# Designing a nanobody against a Bacteroidota DNA methylase

Target DNA methylase: MKEILTQINGIPIHKNFVENLPYNPKLKALLNEKRKAGILSEVIFWKQVRAKSFHHIDFDRQRIIGNYIVDFYVKKLGLIVEIDGWSHDLKKDYDELRQKYLESLGLKIFRVTDFDVKNNLSVVMKDLENFVVENYGC

Starting nanobody binder, numbered sequentially along its chain: DVQLVESGGGVVQPGGSLRLSCVASGYPVDVFANGWYRQAPGKEREKVAHIVSPDFTLYADSAKGRFTISRDESKNTVYLQMNSLRPEDTAAYYCRAILMALKRDYWGQGTLVTVSS

Structure prediction before any mutation:
């Protein structure tokens, strides 16, 4: 019996807390550097989810998990939202390591491109709905 | 600024052992995902091992069972213990530090390992 968080399109969404997430406090100094980057796609996405405006789901920005600062985190689902930049080919090993590590913690990752957030935002938000329903729907 | 300095390479007989060291500067070593890569002459650089945390390591198939990646936070150093060395392990070995939080990576200049039969 799973506790219900919200509904999306009439489908109940169950909670999925992931406990005891690792936290490296040495990354706190890097939060300021990450924020100074001022990534437009992160601001665009934040405007869609701030103040529980995405189906009453609470999103945290720039959460430290292990050795990562993830773009967005949904505590009640154990869900990461990542907006990927342009340099995927040069960062292939980075993406593989990040994916494997975060999934080993029991987290789920929704990934979208910087381009799609900027140019196809309504599709991004529909894809996020479908991802949440698929992975957390009752 | 981040610098990575490898050491411990050399010439060794087949079946021998070497321990490579990579001293990091600029950040504590445990904020990185650390790795070792190698490149034999005329070949592409290939992954050997990565460490993200003491409990999360990854190895290439060619390294499993023979090589161990570790790190010592007090010395800001990453190690690759290489046992049961074979002539095909001959390569330049490179330390890599991936600063996952900022999506940056850094490379050392390499240390040469020669396994001569």
């Amino acid at each position: 019996m799973k506790e219900i968080l919200t509904q999306i399109n009439g489908i109940p969404i169950h909670k999925n807390f992931v406990e005891n997430l690792p936290y490296n406090p040495k990354l706190k100094a890097l939060l300021n550097e990450k924020r100074k980057a001022g990534i437009l796609s992160e601001v665009i996405f934040w405007k869609q989810v701030r103040a529980k405006s995405f189906h009453h789901i609470d999103f945290d920005r720039q959460r430290i998990i292990g050795n990562y600062i993830v773009d967005f985190y949904v505590k009640k689902l154990g869900l990461i939202v990542e907006i990927d930049g342009w340099s995927h080919d040069l960062k292939k090993d980075y993406d593989e390591l990040r994916q494997k590590y975060l999934e080993s913690l029991g987290l789920k990752i929704f990934r979208v491109t910087d381009f799609d957030v900027k140019n196809n935002l309504s599709v991004v938000m529909k894809d996020l709905e479908n991802f949440v329903v698929e992975n957390y729907g009752c | 600024d981040v610098q990575l300095v490898e050491s411990g390479g050399g010439v060794v007989q087949p079946g021998g052992s070497l321990r490579l060291s990579c001293v990091a500067s600029g950040y504590p070593v445990d904020v990185f995902a650390n790795g070792w890569y190698r490149q034999a002459p005329g070949k592409e650089r290939e992954k050997v091992a990565h460490i993200v945390s003491p409990d999360f390591t990854l190895y290439a198939d060619s390294a499993k069972g023979r090589f161990t990646i570790s790190r010592d936070e007090s010395k800001n150093t990453v190690y690759l213990q290489m046992n049961s060395l074979r002539p095909e392990d001959t390569a330049a070995y490179y330390c890599r530090a991936i600063l996952m939080a900022l999506k940056r990576d850094y490379w050392g200049q390499g240390t040469l390992v020669t396994v001569s039969s």

All structures and binding outcomes here are computational estimates, and none has been measured.

1. Binder V52, in CDR2, rests against target Y101 and makes a backbone hydrogen bond to target N67. How does V52I affect the favourability of binding?

Result: Predicted binding is essentially unaffected, and the starting design stays. Isoleucine keeps both contacts and reaches target L97. Binder M100 meets target R98 but loses its hydrogen bond to target Y94, so gains and losses may cancel.

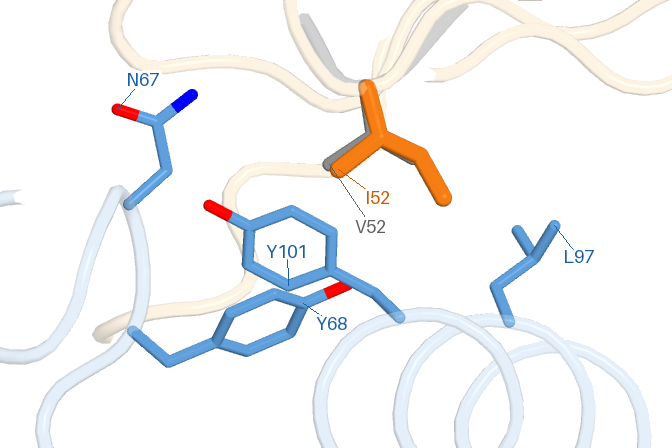
V52I is shown with target N67, Y68, L97 and Y101, the old side chain in gray, the new in orange and target residues in blue. Throughout, dashed lines are the polar contacts of just the one model drawn; some don't hold up in repeat predictions, and the text doesn't count them.

2. Binder S53 grazes target Y101, and binder F56 lies against target K100, Y101 and S104. Binder R96 and R104 form salt bridges with target D93 and E33, respectively. Does S53G+F56Y+R96V+R104L enhance binding?

Result: No, modelled binding is about the same, and the mutant is set aside. The binder shifts, placing its Y56 against target L97. Both salt bridges and several contacts of binder D30 disappear, perhaps offset by new contacts with target D89 and L90.

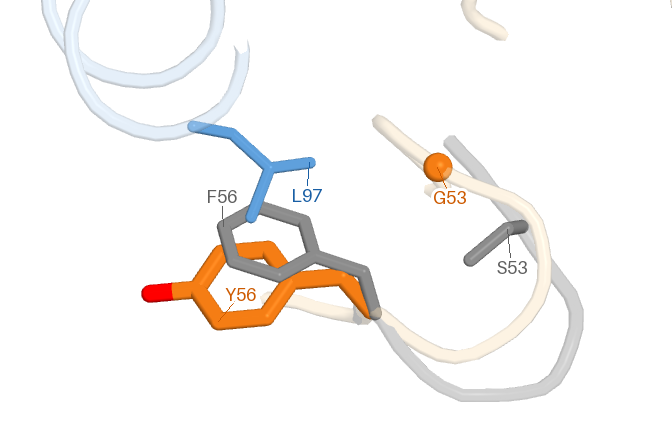
F56Y and S53G appear beside target L97, with the old binder overlaid on the new pose.

3. In CDR1, binder Y27 touches target L30, and binder V31 touches target K26 and L27. Binder D105, in CDR3, has no lasting partner. How does Y27R+V31N+D105Y bind compared with the best design so far?

Result: It is predicted to bind far more weakly and is dropped. The mutant cannot be placed reliably, so its contacts are unknown. Making two residues more polar beside target leucines may contribute.

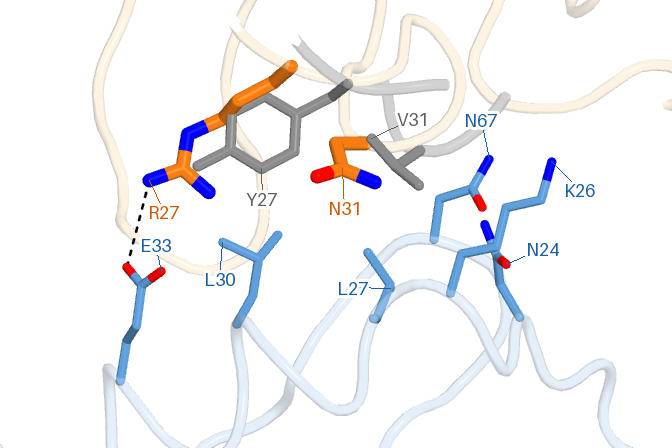
V31N and Y27R are shown near target N24, K26, L27 and L30.

4. Binder F56 contacts target K100, Y101 and S104. In CDR3, binder A101 sits against target L30 and I69, while binder R104 pairs with target E33. Is it true that F56W+A101W+R104K would impair recognition of the target?

Result: True, computed recognition is impaired, and nothing is kept. No dependable arrangement emerges. Tryptophan may be too large for the space alanine occupies, although this mutant does not isolate that replacement.

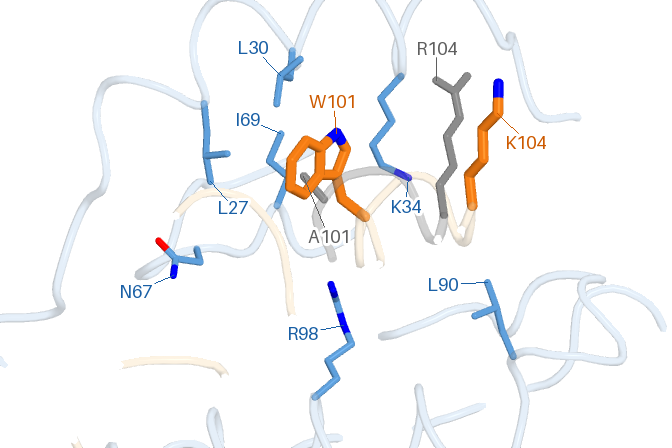
A101W and R104K appear with target L27, L30, K34 and I69.

5. Binder V52 contacts target N67 and Y101. In CDR3, binder I98 leans on target Y94, and binder L99 skims target L30. What does V52T+I98V+L99D do to the favourability of binding?

Result: Predicted favourability goes down, and the mutant is discarded. Its position on the target is uncertain. One possible cost is stripping water from a new hydroxyl and carboxylate next to largely nonpolar side chains.

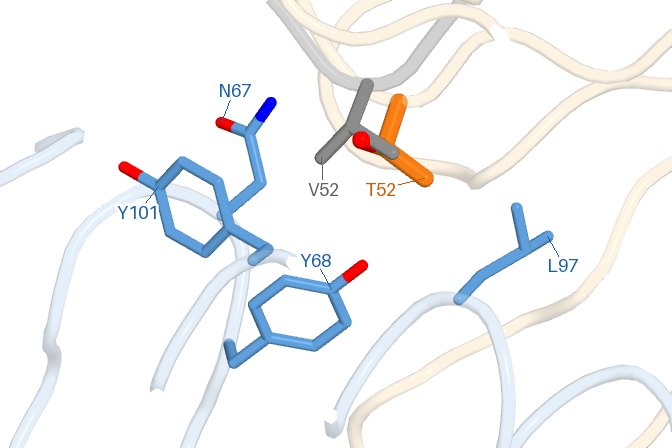
V52T is drawn among target N67, Y68, L97 and Y101.

6. Binder L99 lightly touches target L30, binder L102 lies against target L30 and E33, and binder R104 makes a salt bridge to that glutamate. Does the CDR3 mutant L99V+L102F+R104F enhance binding?

Result: No, it is expected to reduce binding and is not retained. The modelled complex is too uncertain to show why, though two rigid rings may fit poorly along this target helix.

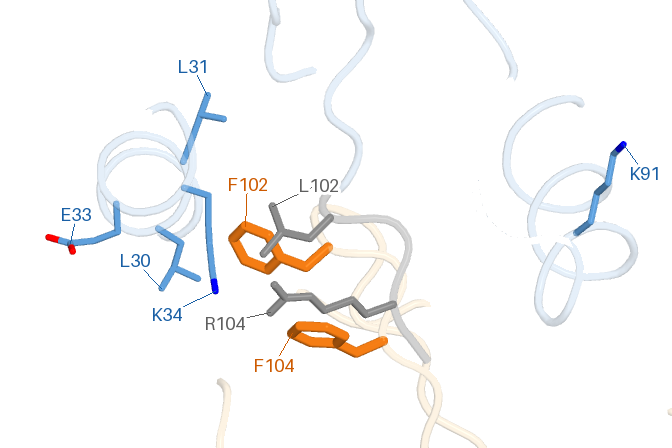
L102F and R104F are shown with target L30, E33 and K34.

7. Binder V31 touches target K26 and L27, and binder V52 touches target N67 and Y101. Binder M100 nestles among target Y68, Y94 and L97, while binder K103 contacts target K91 and Y94. How does V31T+V52I+M100F+K103R bind relative to the best design so far?

Result: It is predicted to bind about equally well, so the starting design remains. Threonine preserves the contacts at position 31, isoleucine meets target L97, and phenylalanine meets target Y68, Y94 and R98. Arginine forms a salt bridge with target D71 but approaches the positive target K34, so attraction and repulsion may balance.

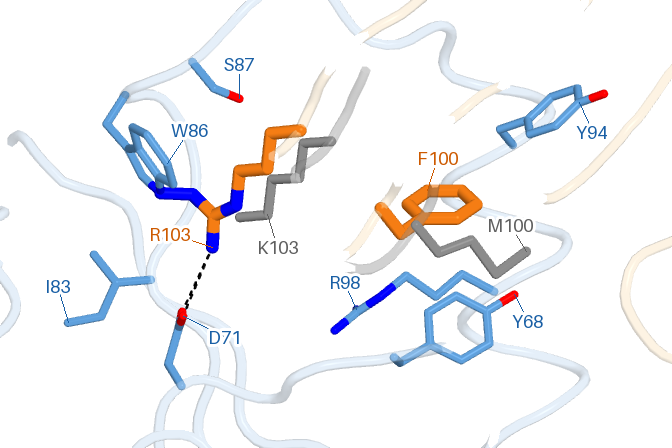
K103R and M100F appear with target Y68, D71, Y94 and R98.

8. Binder Y27 and V31 together cover target K26, L27 and L30. Binder I98 touches target Y94, and binder A101 touches target L30 and I69. Is it true that Y27N+V31L+I98A+A101S would impair recognition?

Result: True, predicted recognition suffers, and the mutant is rejected. No trustworthy structure is available to explain this. Shrinking binder Y27 and I98 plausibly removes useful nonpolar surface.

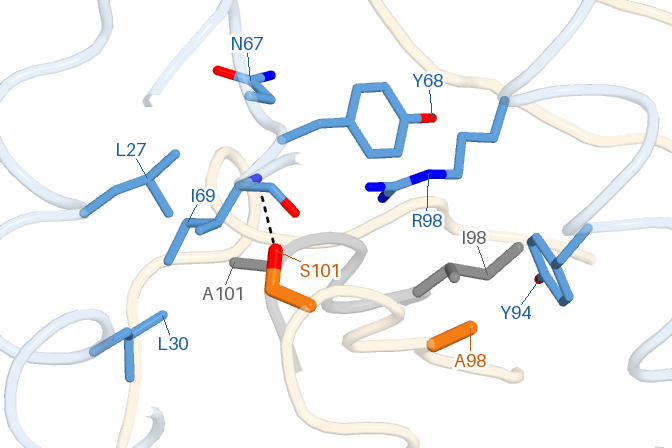
A101S and I98A are drawn with target L30, I69 and Y94.

9. Binder A101 rests on target L30 and I69, binder R104 pairs with target E33, and binder D105 makes no consistent contact. How is the favourability of binding affected by A101S+R104S+D105T?

Result: Computed favourability hardly moves, and the replacements are not adopted. Binder S101 still meets target I69, and binder T105 brushes target L90. The salt bridge to target E33 vanishes, suggesting that it is dispensable, as charge pairs exposed to water often are.

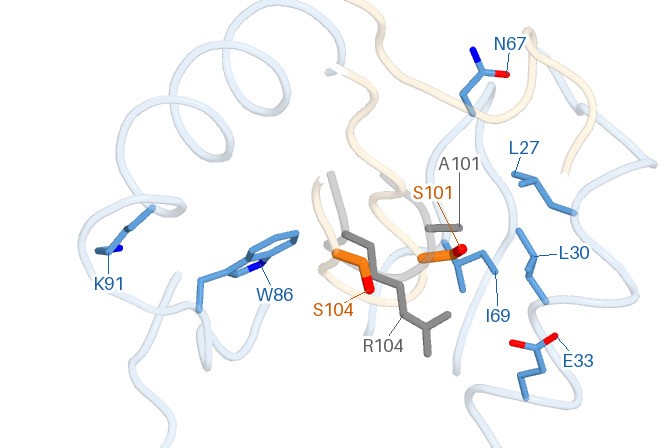
A101S and R104S are shown near target L30, E33 and I69.

10. Binder M100, in CDR3, lies among target Y68, Y94 and L97, with a backbone hydrogen bond to Y94. Does M100W enhance binding?

Result: Yes, predicted binding improves, and this becomes the best design so far. Tryptophan keeps those neighbours and adds target R98, although the hydrogen bond goes. Binder K103 leaves target Y94 and hydrogen-bonds to the backbone of target I83. The broad indole ring probably fills this tyrosine-lined site more fully than slender methionine does.

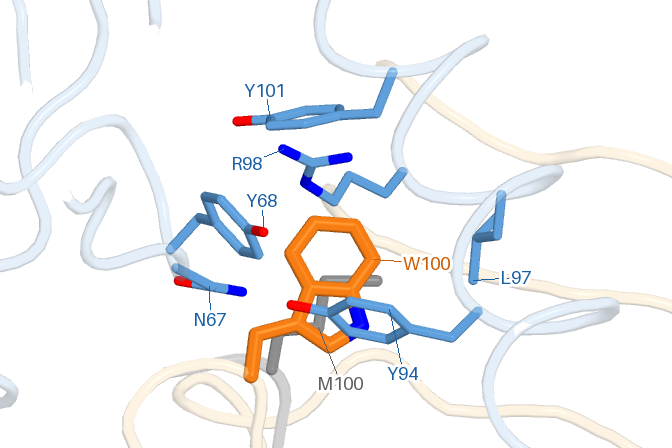
M100W appears among target Y68, Y94, L97 and R98.

11. Binder V31 touches target K26 and L27, while binder F32 grazes target N67. Binder V52 contacts target N67, L97 and Y101, and binder W100 contacts target Y68, Y94, L97 and R98. How does V31N+F32V+V52I+W100F bind compared with the best design so far?

Result: Its modelled binding is weaker, so the M100W design stays. The binder repositions, with its F100 against target W86, L90, K91 and Y94. Binder N31 hydrogen-bonds to target N24, but binder D30 loses its bonds to target N24 and N67. Losing the tryptophan anchor may contribute, though the replacements cannot be judged separately.

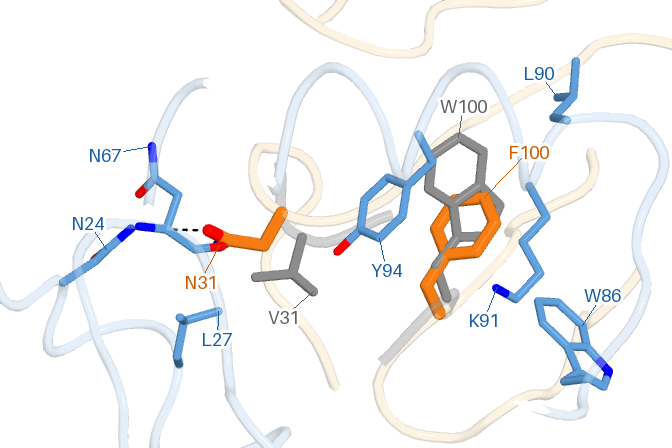
W100F and V31N appear with target N24, W86, L90 and Y94, the old binder overlaid on the new pose.

12. Binder F56, in CDR2, now lies against target K100 and Y101. Is it true that F56Y would impair recognition?

Result: True, recognition is predicted to worsen, so phenylalanine stays. Tyrosine keeps both contacts and adds hydrogen bonds to the backbone of the same target residues, so the contacts do not explain the loss. In general, a new hydrogen bond need not repay the cost of removing its partners from water.

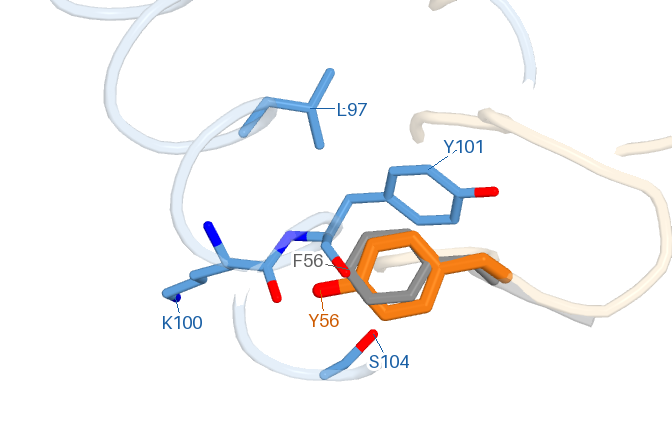
F56Y is shown beside target L97, K100, Y101 and S104.

13. Binder A33, in CDR1, skims target L97, and binder V52 contacts target N67, L97 and Y101. Binder F56 touches target K100 and Y101, while binder D105 now touches target L90. How does A33S+V52I+F56Y+D105H affect the favourability of binding?

Result: Predicted favourability rises greatly, and all four replacements join M100W. Serine grazes target Y68, isoleucine spans target Y68, L97 and Y101, tyrosine rests on Y101, and histidine meets target D89 and L90. Binder W100 also reaches target W86, and binder I98 moves from target Y94 to L90.

Removing a negative charge near target D89 may help, but no single replacement can be credited. Alone, V52I is neutral in the starting design and F56Y is unfavourable in the M100W design, which points to the other two or to the combination.

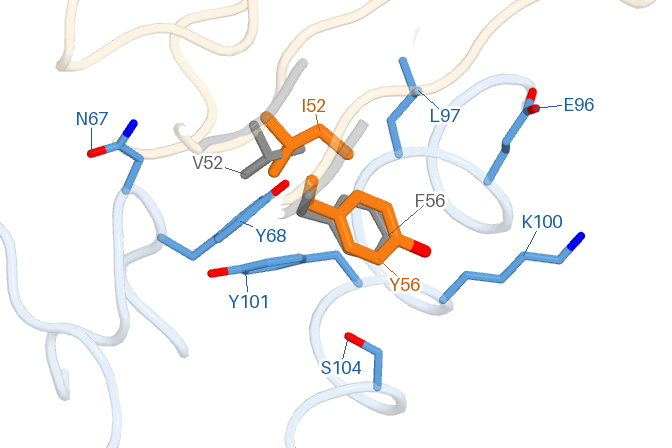
V52I and F56Y are drawn with target Y68, L97, K100 and Y101.

14. Binder P28, in CDR1, sits against target K26. Does P28Y enhance binding?

Result: No, computed binding is practically unaltered, and the best design so far keeps its proline. Tyrosine lies against the same lysine, suggesting that either ring offers an adequate surface for its hydrocarbon stem.

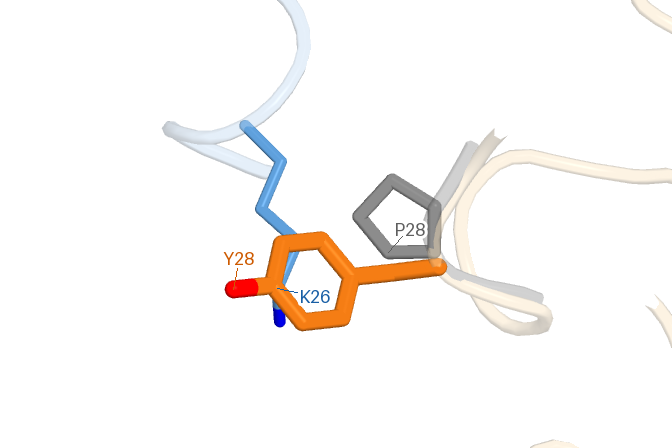
P28Y is shown next to target K26.

15. Binder F32 makes a backbone hydrogen bond to target N67, and binder S33 brushes target Y68. Binder I52 spans target Y68, L97 and Y101, and binder S53 touches that last tyrosine. How does F32M+S33F+I52F+S53G bind relative to the best design so far?

Result: It is expected to bind far more weakly and is discarded. The binder moves, and its positions 32 and 53 lose contact. Binder F33 meets target Y68 and Y94, while binder F52 lands on target L90, D93 and L97. The salt bridge from binder K47 to target D93 breaks. The two new rings may crowd the interface out of its earlier fit.

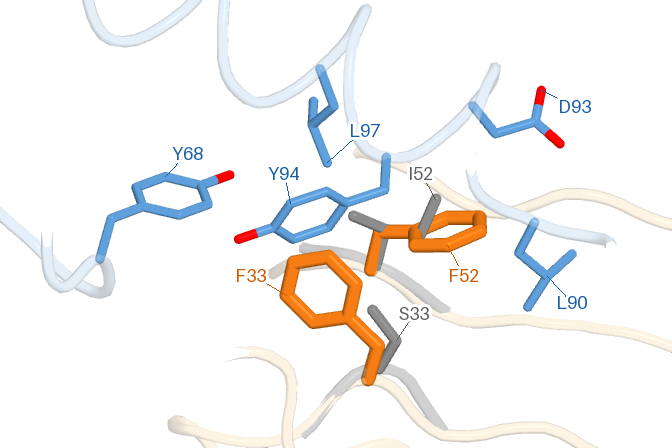
I52F and S33F appear with target Y68, L90, D93, Y94 and L97, the old binder overlaid on the new pose.

16. Binder P28 touches target K26, binder V31 touches target K26 and L27, and binder N34 has no stable target partner. Is it true that the CDR1 mutant P28Y+V31S+N34V would impair recognition?

Result: Not true; predicted recognition improves, and all three replacements are carried forward. Binder Y28 rests on target K26, binder S31 hydrogen-bonds to target N24, and binder Y27 bonds to the backbone of target K26. Binder V34 still lacks a partner, and binder D30 gives up its bond to target N24. The loop may be settling into a better polar fit. Since P28Y alone is neutral, the gain seems to need at least one of the others.

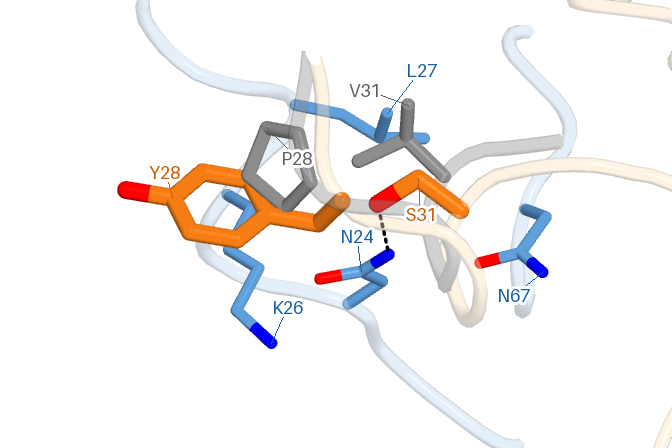
V31S and P28Y are drawn with target N24, K26, L27 and N67.

17. Binder Y28 lies along target K26. What does Y28V do to the favourability of binding?

Result: Predicted favourability falls sharply, so tyrosine stays. Valine scarcely reaches the lysine, and the hydrogen bonds from binder Y27 and S31 both disappear. A ring here, whether tyrosine or the earlier proline, may support the loop against the target in a way that short, branched valine cannot.

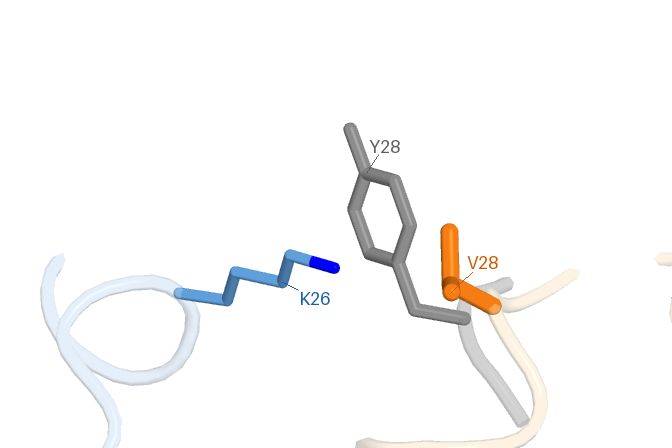
Y28V appears beside target K26.

18. In CDR3, binder R96 forms a salt bridge with target D93, and binder I98 touches target L90. Binder A101 fits against target L27 and I69, and binder L102 against target L30. Does R96L+I98L+A101G+L102W enhance binding?

Result: No, modelled binding is greatly reduced, and the mutant is dropped. Its placement is unreliable, leaving the cause open. A lost charge pair, a more flexible loop and added bulk at position 102 are all candidates.

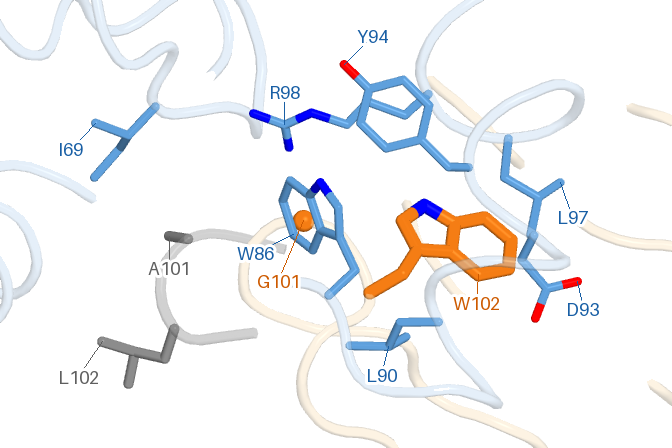
L102W and A101G appear with target I69, W86, L90 and Y94, the mutant overlaid on the earlier design's pose.

The best design overall is mutant 16, which carries P28Y+V31S+A33S+N34V+V52I+F56Y+M100W+D105H. It is predicted to bind far better than the starting nanobody, and its interface is modelled with confidence.

Final sequence: DVQLVESGGGVVQPGGSLRLSCVASGYYVDSFSVGWYRQAPGKEREKVAHIISPDYTLYADSAKGRFTISRDESKNTVYLQMNSLRPEDTAAYYCRAILWALKRHYWGQGTLVTVSS

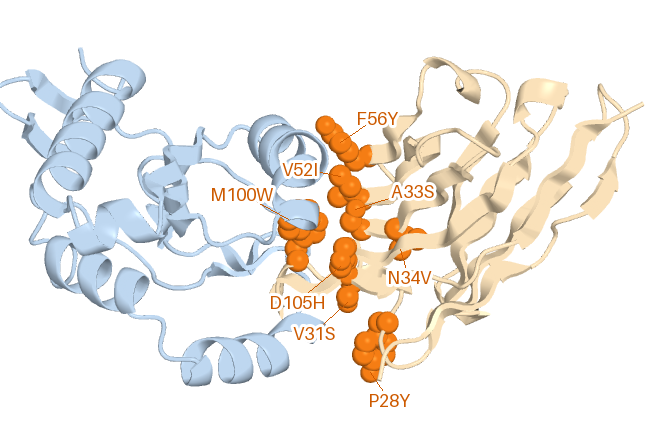
The whole final complex shows the target in pale blue, the binder in pale orange and side chains that differ from the start as orange spheres.

Against this target, the predictions favour tryptophan at binder position 100, surrounded by target Y68, W86, L90, D93, Y94, L97 and R98. It is the only replacement that improves predicted binding on its own. The favoured design supports it with medium aliphatic side chains at binder positions 52, 98, 99 and 102, and a small one at 101. Binder K47 and R96 offer positive charge to target D93, with K47 also reaching target E96. Binder H105 replaces an acid near target D89, though its benefit is seen only in combination.

In CDR1, the predictions favour tyrosines at 27 and 28 engaging target K26, together with a small hydrogen-bonding residue at 31 facing target N24.

They disfavour valine at binder position 28, and F56Y without its accompanying replacements. Less certainly, because the evidence comes from combined replacements, they argue against bulky aromatics at binder positions 33, 52, 101 and 102, an acid at 99, and replacing binder Y27 or I98.